Substitutions in a nanobody modelled against XylR

The target was the xylose activator XylR, an AraC-family protein from Enterobacterales, possibly a single domain of it: MPAKAIKVEQVLDAVGISRSNLEKRFKEEVGETIHTVIHSEKLEKARSLLVSTSLSINEISQMCGYPSLQYFYSVFKKEYDVTPKEYRDRHSEVML

The starting nanobody, numbered sequentially along its chain, was: EVQLVESGGGLVQAGGSLRLSCVASGISIGSYGYAWYRQPPGNERDWVATIIGDTTDYADSVKGRFTVSRDNAKNTLYLQMNSLEPEDTATYYCWDDFYDIWGQGTLVTVSS

Backbone model:
Amino acid sequence: MPAKAIKVEQVLDAVGISRSNLEKRFKEEVGETIHTVIHSEKLEKARSLLVSTSLSINEISQMCGYPSLQYFYSVFKKEYDVTPKEYRDRHSEVML
Amino acid sequence: EVQLVESGGGLVQAGGSLRLSCVASGISIGSYGYAWYRQPPGNERDWVATIIGDTTDYADSVKGRFTVSRDNAKNTLYLQMNSLEPEDTATYYCWDDFYDIWGQGTLVTVSS
């Protein structure tokens, strides 16, 4: 499988620096913590899959690494103000 | 080091109440999403409740009986459990979305 979730520890090993140093440098260059960026990337991946595929909502939740479908619904609705299903119904490219 | 530690579990009779705590260290609670899960004996882990900012959500089986809350000054997440039933017997875990970490769990046993 070519794409896997990247852990902070794997980045630390590859770069050869301490966790606190990496987090400080990342925040200075990016303006956000590493963990904030990962959270945002998980949600954008989910949003993209909703629009561009016919995968079930449960499959998308699992692919994005959420521990349950119910948590995925909670976080998605918090960010986008609609459920994943409502978002798909409005924006799916598959119907075109 | 980032850790979550649950406490407050124990033995309680049906109809009783317990409050579980999840104390975070190495992070500040309140910036991101958190959830409670439970694993009944011999079963898979089930979602119980979510808190993201001020928004809460609950499994149907616990709505009206359980309340999740947060105390940012104490860096602690709470699960208040009222009107406990034997079916609520499980090991309860807190989970942090931001760091993708789990606590070790605290056992709740509800006797009839």

All the structures and binding outcomes described here came from computation, and none was measured.

Round 1 made the substitution I52L in CDR2, and the modelled interface improved. Isoleucine had rested against the target's S74, V75 and K78; leucine kept these and also reached Y71. Moving the branch one carbon outward probably suited this helical surface, even though the binder's A35 and Y99 lost contacts. I52L entered the parent sequence.

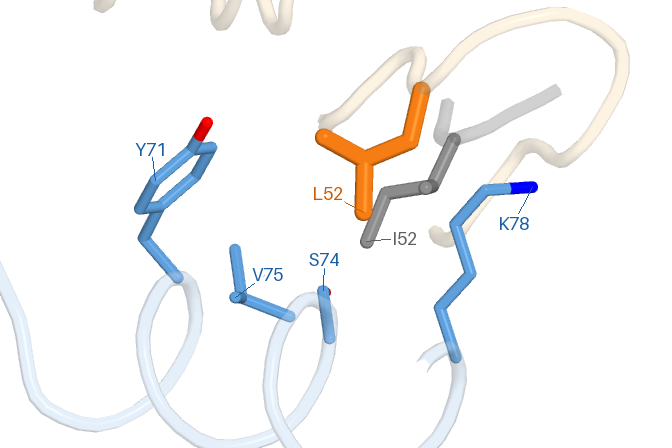
I52L beside target Y71, S74, V75 and K78, with the old side chain gray, the new one orange and target residues blue. Here and below, any dashes link polar atoms that lie close in one sampled model; the text goes by what most predictions agree on, which may be fewer bonds.

Round 2 tried L52F, which scored below the parent sequence. The ring kept the target's K78 and found H39, but gave up Y71, S74 and V75. It seemed too bulky for leucine's place, and new contacts from the binder's Y32, A35 and T55 did not compensate.

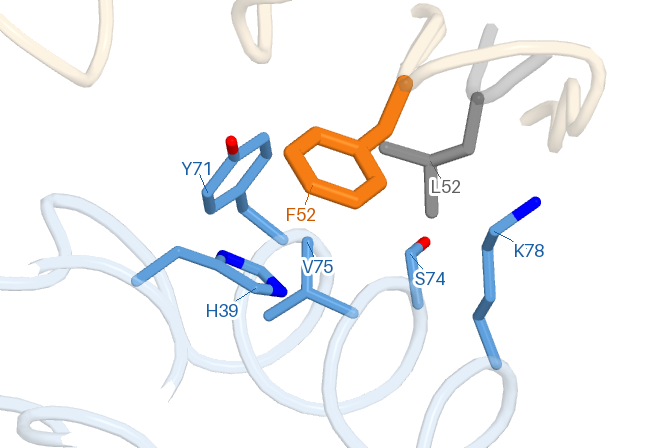
L52F with target H39, Y71, S74, V75 and K78.

Round 3 paired D97T with F98Y in CDR3, and predicted affinity was far lower. D97 had lain against the target's Y71 and hydrogen-bonded to it, while F98 had touched E23 and H35. The variant could not be placed reliably, and the effects of the two substitutions could not be separated.

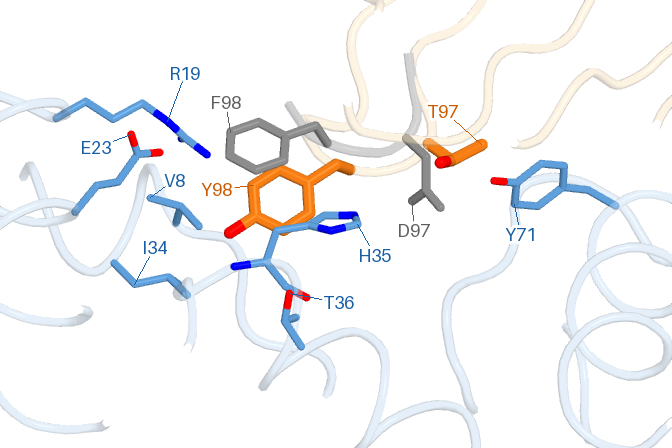
D97T and F98Y laid onto the parent pose, near target R19, E23, H35 and Y71.

In round 4, D97G and Y99L made the modelled interface deteriorate sharply, leaving no dependable binding mode. Glycine removed the carboxylate that engaged the target's Y71, and leucine replaced a tyrosine that had leaned on and hydrogen-bonded to the target's R19. Either loss could have mattered.

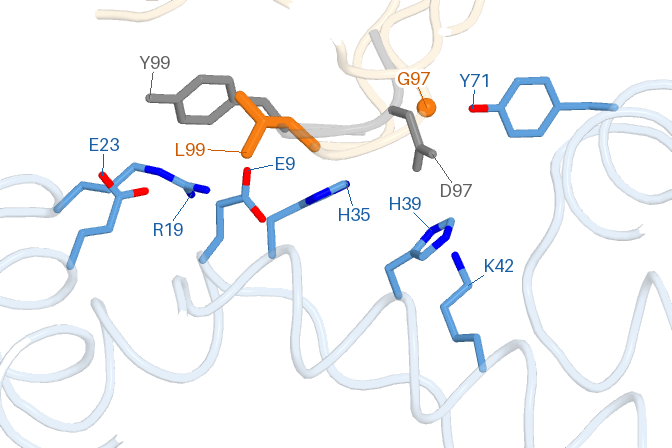
D97G and Y99L laid onto the parent pose, near target R19, E23, H35 and Y71.

Round 5 combined D97M and F98Q and scored far below the parent sequence. Methionine was a poor hydrogen-bond partner for the target's Y71, and glutamine offered no ring to H35. These were only plausible causes, since the complex had no trustworthy geometry.

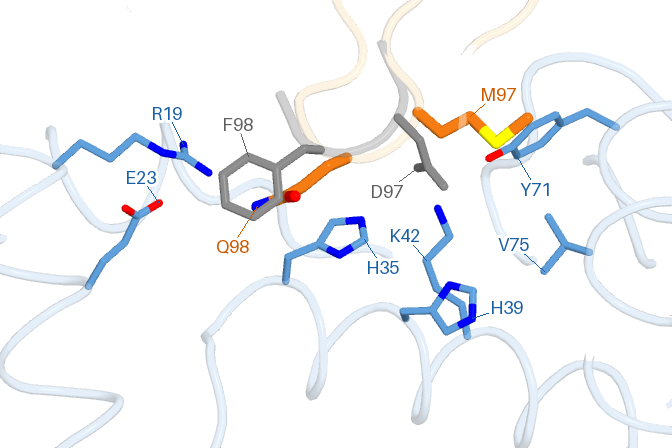
D97M and F98Q laid onto the parent pose, near target E23, H35 and Y71.

With T50R in round 6, predicted affinity was much lower. The small CDR2 threonine had sat against the target's Y71 and S74. A long, charged arginine was probably hard to accommodate there with the neighboring residues unchanged, and no convincing arrangement emerged.

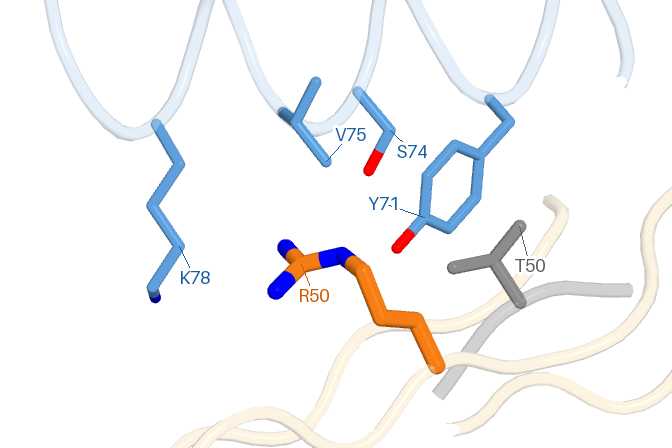
T50R with target Y71, S74, V75 and K78.

Round 7 took T50R together with L52D and scored below the parent sequence. This time the binder could be placed: R50 lay along the target's Y71, S74 and V75, hydrogen-bonding to both the side chain and backbone of S74. D52, however, only grazed the target's H39. The smaller residue may have made room for arginine, but at the cost of leucine's nonpolar contacts.

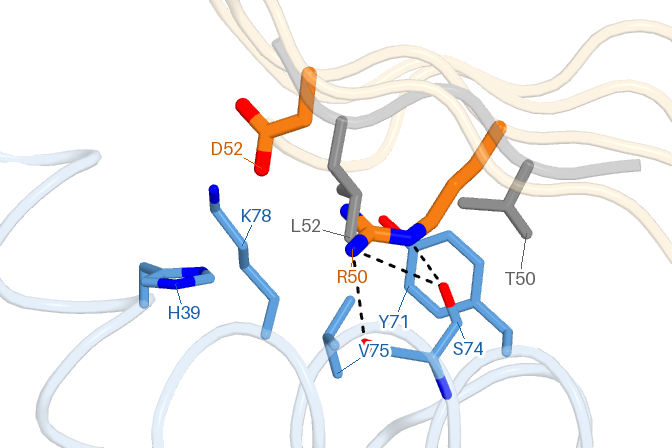
T50R and L52D with target H39, Y71, S74, V75 and K78.

Round 8 introduced L52R, and the modelled interface deteriorated badly, with no reliable orientation. Arginine would have brought positive charge close to the target's K78 and a polar head to V75, both likely poor exchanges for leucine's compact hydrocarbon.

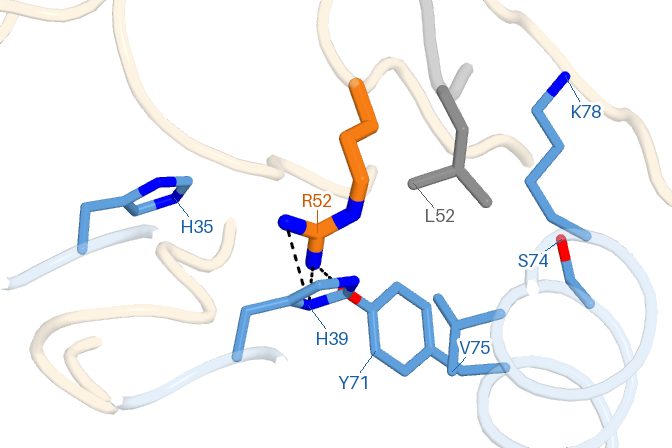
L52R with target Y71, S74, V75 and K78.

In round 9, T50V and D100G gave lower predicted affinity. Valine, similar in shape to threonine but lacking its hydroxyl, kept the target's Y71 and lost S74. Glycine removed a marginal CDR3 contact with the target's K7. The binder's Y32 gained contacts with H35, H39 and K78, so the contacts alone did not clearly explain the decline.

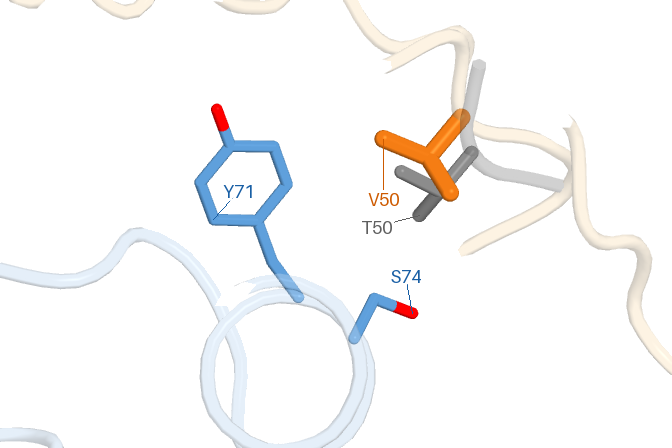
T50V with target Y71 and S74.

Round 10 tested T55D in CDR2, and predicted affinity was essentially unchanged. Threonine had only brushed the target's K78, whereas aspartate formed a salt bridge with it. Exposed ion pairs often barely repay the cost of displacing water, which may have applied here. The parent sequence still carried only I52L.

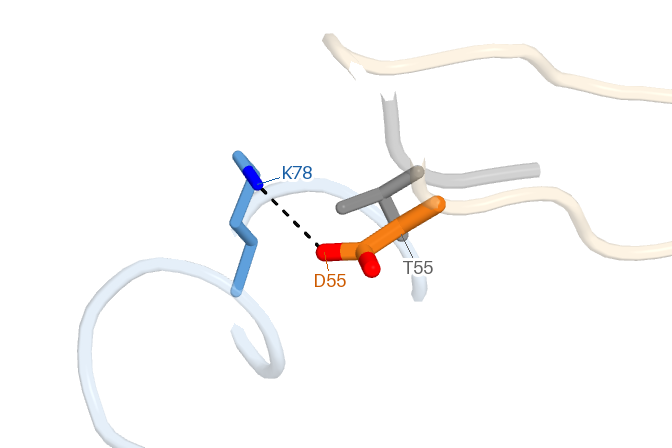
T55D with target K78.

Round 11 brought G53D and F98Y together, and the modelled interface improved. G53 in CDR2 had made no consistent contact, but D53 formed a salt bridge with the target's K78. Y98 stayed against the target's H35 while losing E23; the binder's D97 gained a hydrogen bond to H35, and its T50 slipped off S74. The new charge pair was an attractive explanation, but neither substitution was tested alone. Both were carried forward.

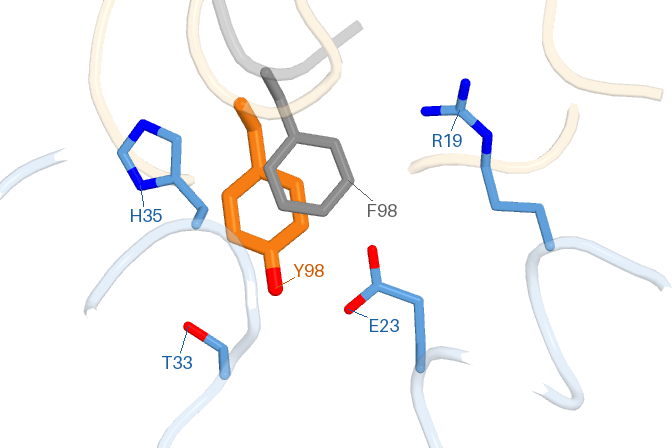
F98Y with target R19, E23, T33 and H35.

Round 12 combined L52F with Y99K and scored far below this new parent sequence. F52 again traded the target's Y71, S74 and V75 for H39. K99 left tyrosine's contacts with R19 and E23 and formed a salt bridge with the target's E9, but its charge lay close to the positive R19. The binder's D97 also lost its bond to H35. Poor fit and repulsion may both have contributed.

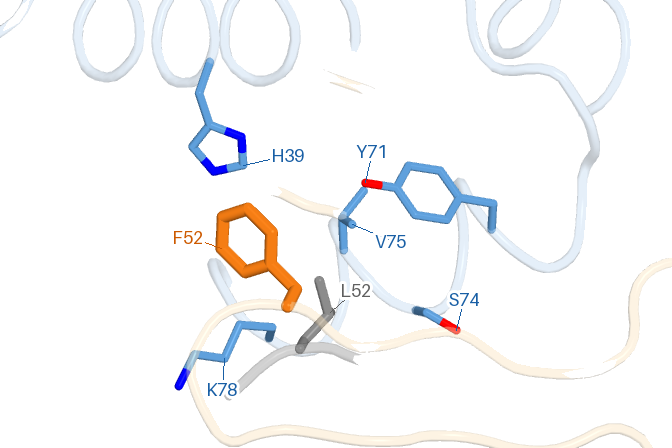
L52F with target H39, Y71, S74, V75 and K78.

D97E, in round 13, lowered predicted affinity. Glutamate kept the contact and hydrogen bond with the target's Y71, exchanged the bond to H35 for one to H39, and reached K42 in a salt bridge. Meanwhile the binder's D53 lost its salt bridge to K78. The extra methylene apparently shifted the interface, so preserving the charge was not enough.

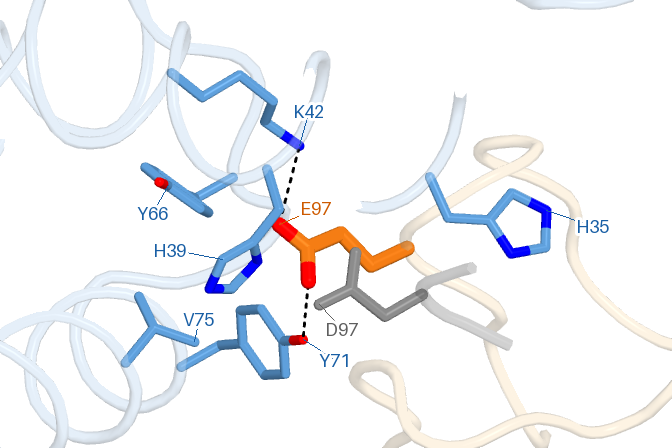
D97E with target H35, H39, K42 and Y71.

Round 14 returned to L52F alone, and the modelled interface deteriorated severely. Leucine had covered the target's Y71, S74, V75 and K78, whereas the phenylalanine variant found no credible placement. The ring was therefore costly in this background even without Y99K, again suggesting a mismatch of shape.

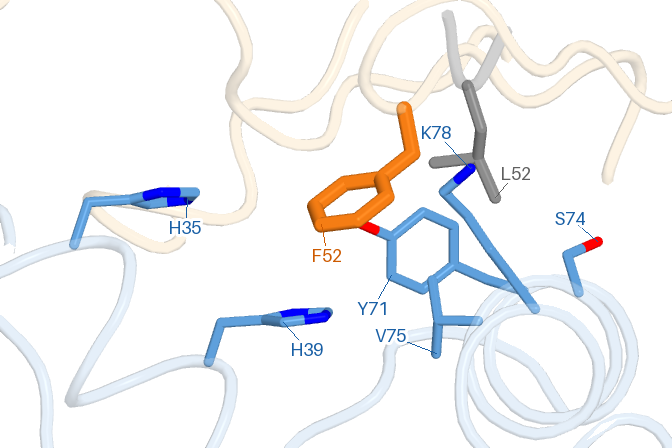
L52F with target H39, Y71, S74, V75 and K78.

Round 15 made three substitutions, L52M, D97I and Y98N, and predicted affinity was far lower. Together they removed the branched side chain at the target's V75, the hydrogen bonds to H35 and Y71, and the ring against H35. The binding geometry became uncertain, and no single change could be blamed.

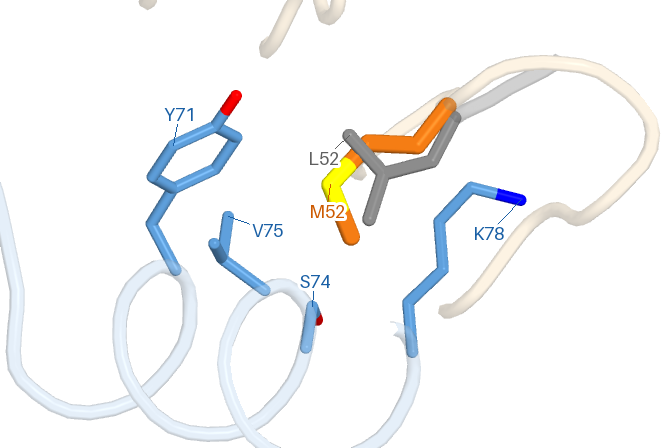
L52M laid onto the parent pose, with target Y71, S74, V75 and K78.

Round 16 combined Y32F and Y34D in CDR1 with T55D, and scored above the parent sequence. Y32 had touched only the target's H35, whereas F32 spread across H35, H39, V75 and K78. Without its hydroxyl, the ring could plausibly settle further into this partly nonpolar patch. D34 gave up a faint contact with the target's Y71, and position 55 had no lasting contact before or after. The contacts pointed to F32, though it was never isolated, and all three substitutions were kept.

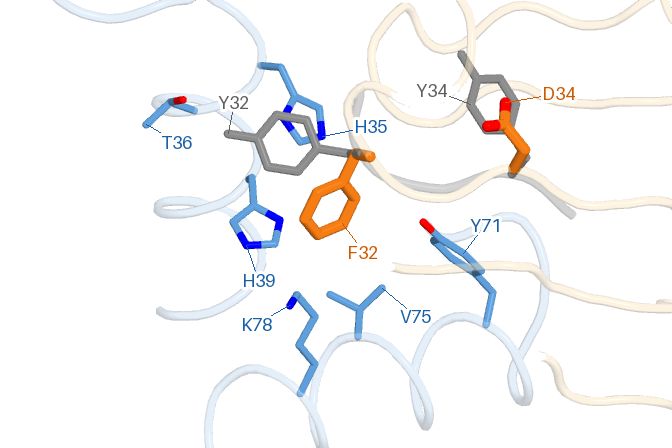
Y32F and Y34D with target H35, H39, Y71, V75 and K78.

In round 17, L52F with D97Y scored far below the updated parent sequence and could not be positioned with any certainty. Large rings replaced both the leucine against the target's S74, V75 and K78 and the aspartate bonded to Y71. Crowding was a reasonable guess, although L52F alone had already been damaging.

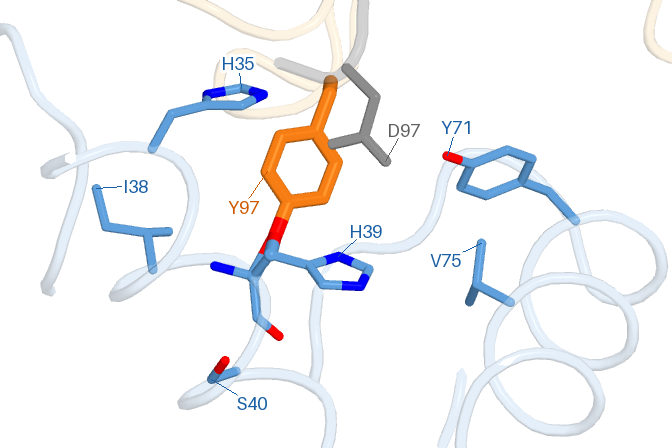
D97Y with target H35, H39, Y71 and V75.

Round 18 made D97S, and predicted affinity was much lower, with no well-defined complex. Aspartate had rested against the target's Y71 and hydrogen-bonded to it. Serine can also form hydrogen bonds, but it is shorter and neutral. Taken with D97E, this suggested that the position needed both aspartate's length and its carboxylate.

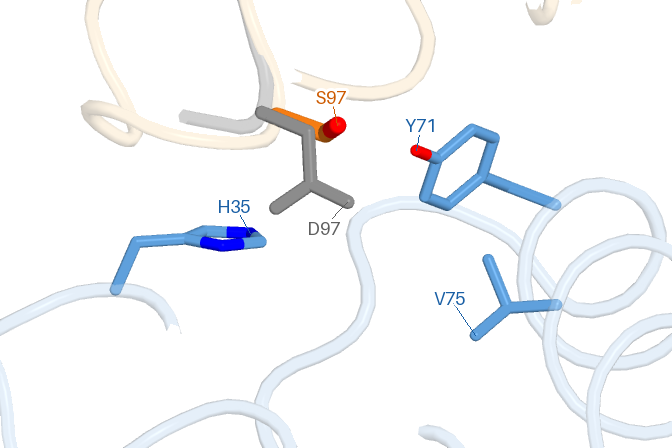
D97S laid onto the parent pose, with target H35, Y71 and V75.

The best design was that of round 16, carrying Y32F, Y34D, I52L, G53D, T55D and F98Y. It scored far above the starting nanobody, and its interface was predicted with confidence: EVQLVESGGGLVQAGGSLRLSCVASGISIGSFGDAWYRQPPGNERDWVATILDDDTDYADSVKGRFTVSRDNAKNTLYLQMNSLEPEDTATYYCWDDYYDIWGQGTLVTVSS

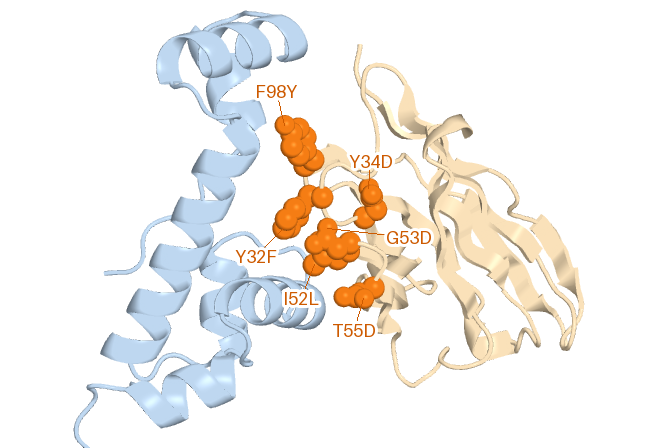
The final complex, with the target pale blue, the binder pale orange and side chains that differ from the start as orange spheres.

The predictions favored a binder that covered the target's Y71, S74, V75 and K78 with closely fitting side chains. That meant threonine at binder position 50, leucine at 52 and, above all, aspartate at 97, hydrogen-bonded to Y71; every variant that replaced D97 scored lower. The best model also placed F32 across the target's H35, H39, V75 and K78, Y98 against T33 and H35, and Y99 against R19. Acidic D53 and D100 paired with the target's K78 and K7. Support for these latter positions came only from combined substitutions.

The framework contributed too, with Y37 hydrogen-bonded to the target's S68, W47 against S68 and Q70, and W102 against P67, while W95 of CDR3 met P67 and Y71. These residues were never varied, so their importance was inferred from contacts alone.

The predictions disfavored phenylalanine or charged residues at binder position 52, arginine at 50, any lengthening or shortening of D97, and possibly a positive charge near the target's R19. Salt bridges appeared in variants that scored above, level with and below their parent sequence, so an added charge pair was a poor guide unless the surrounding fit was preserved.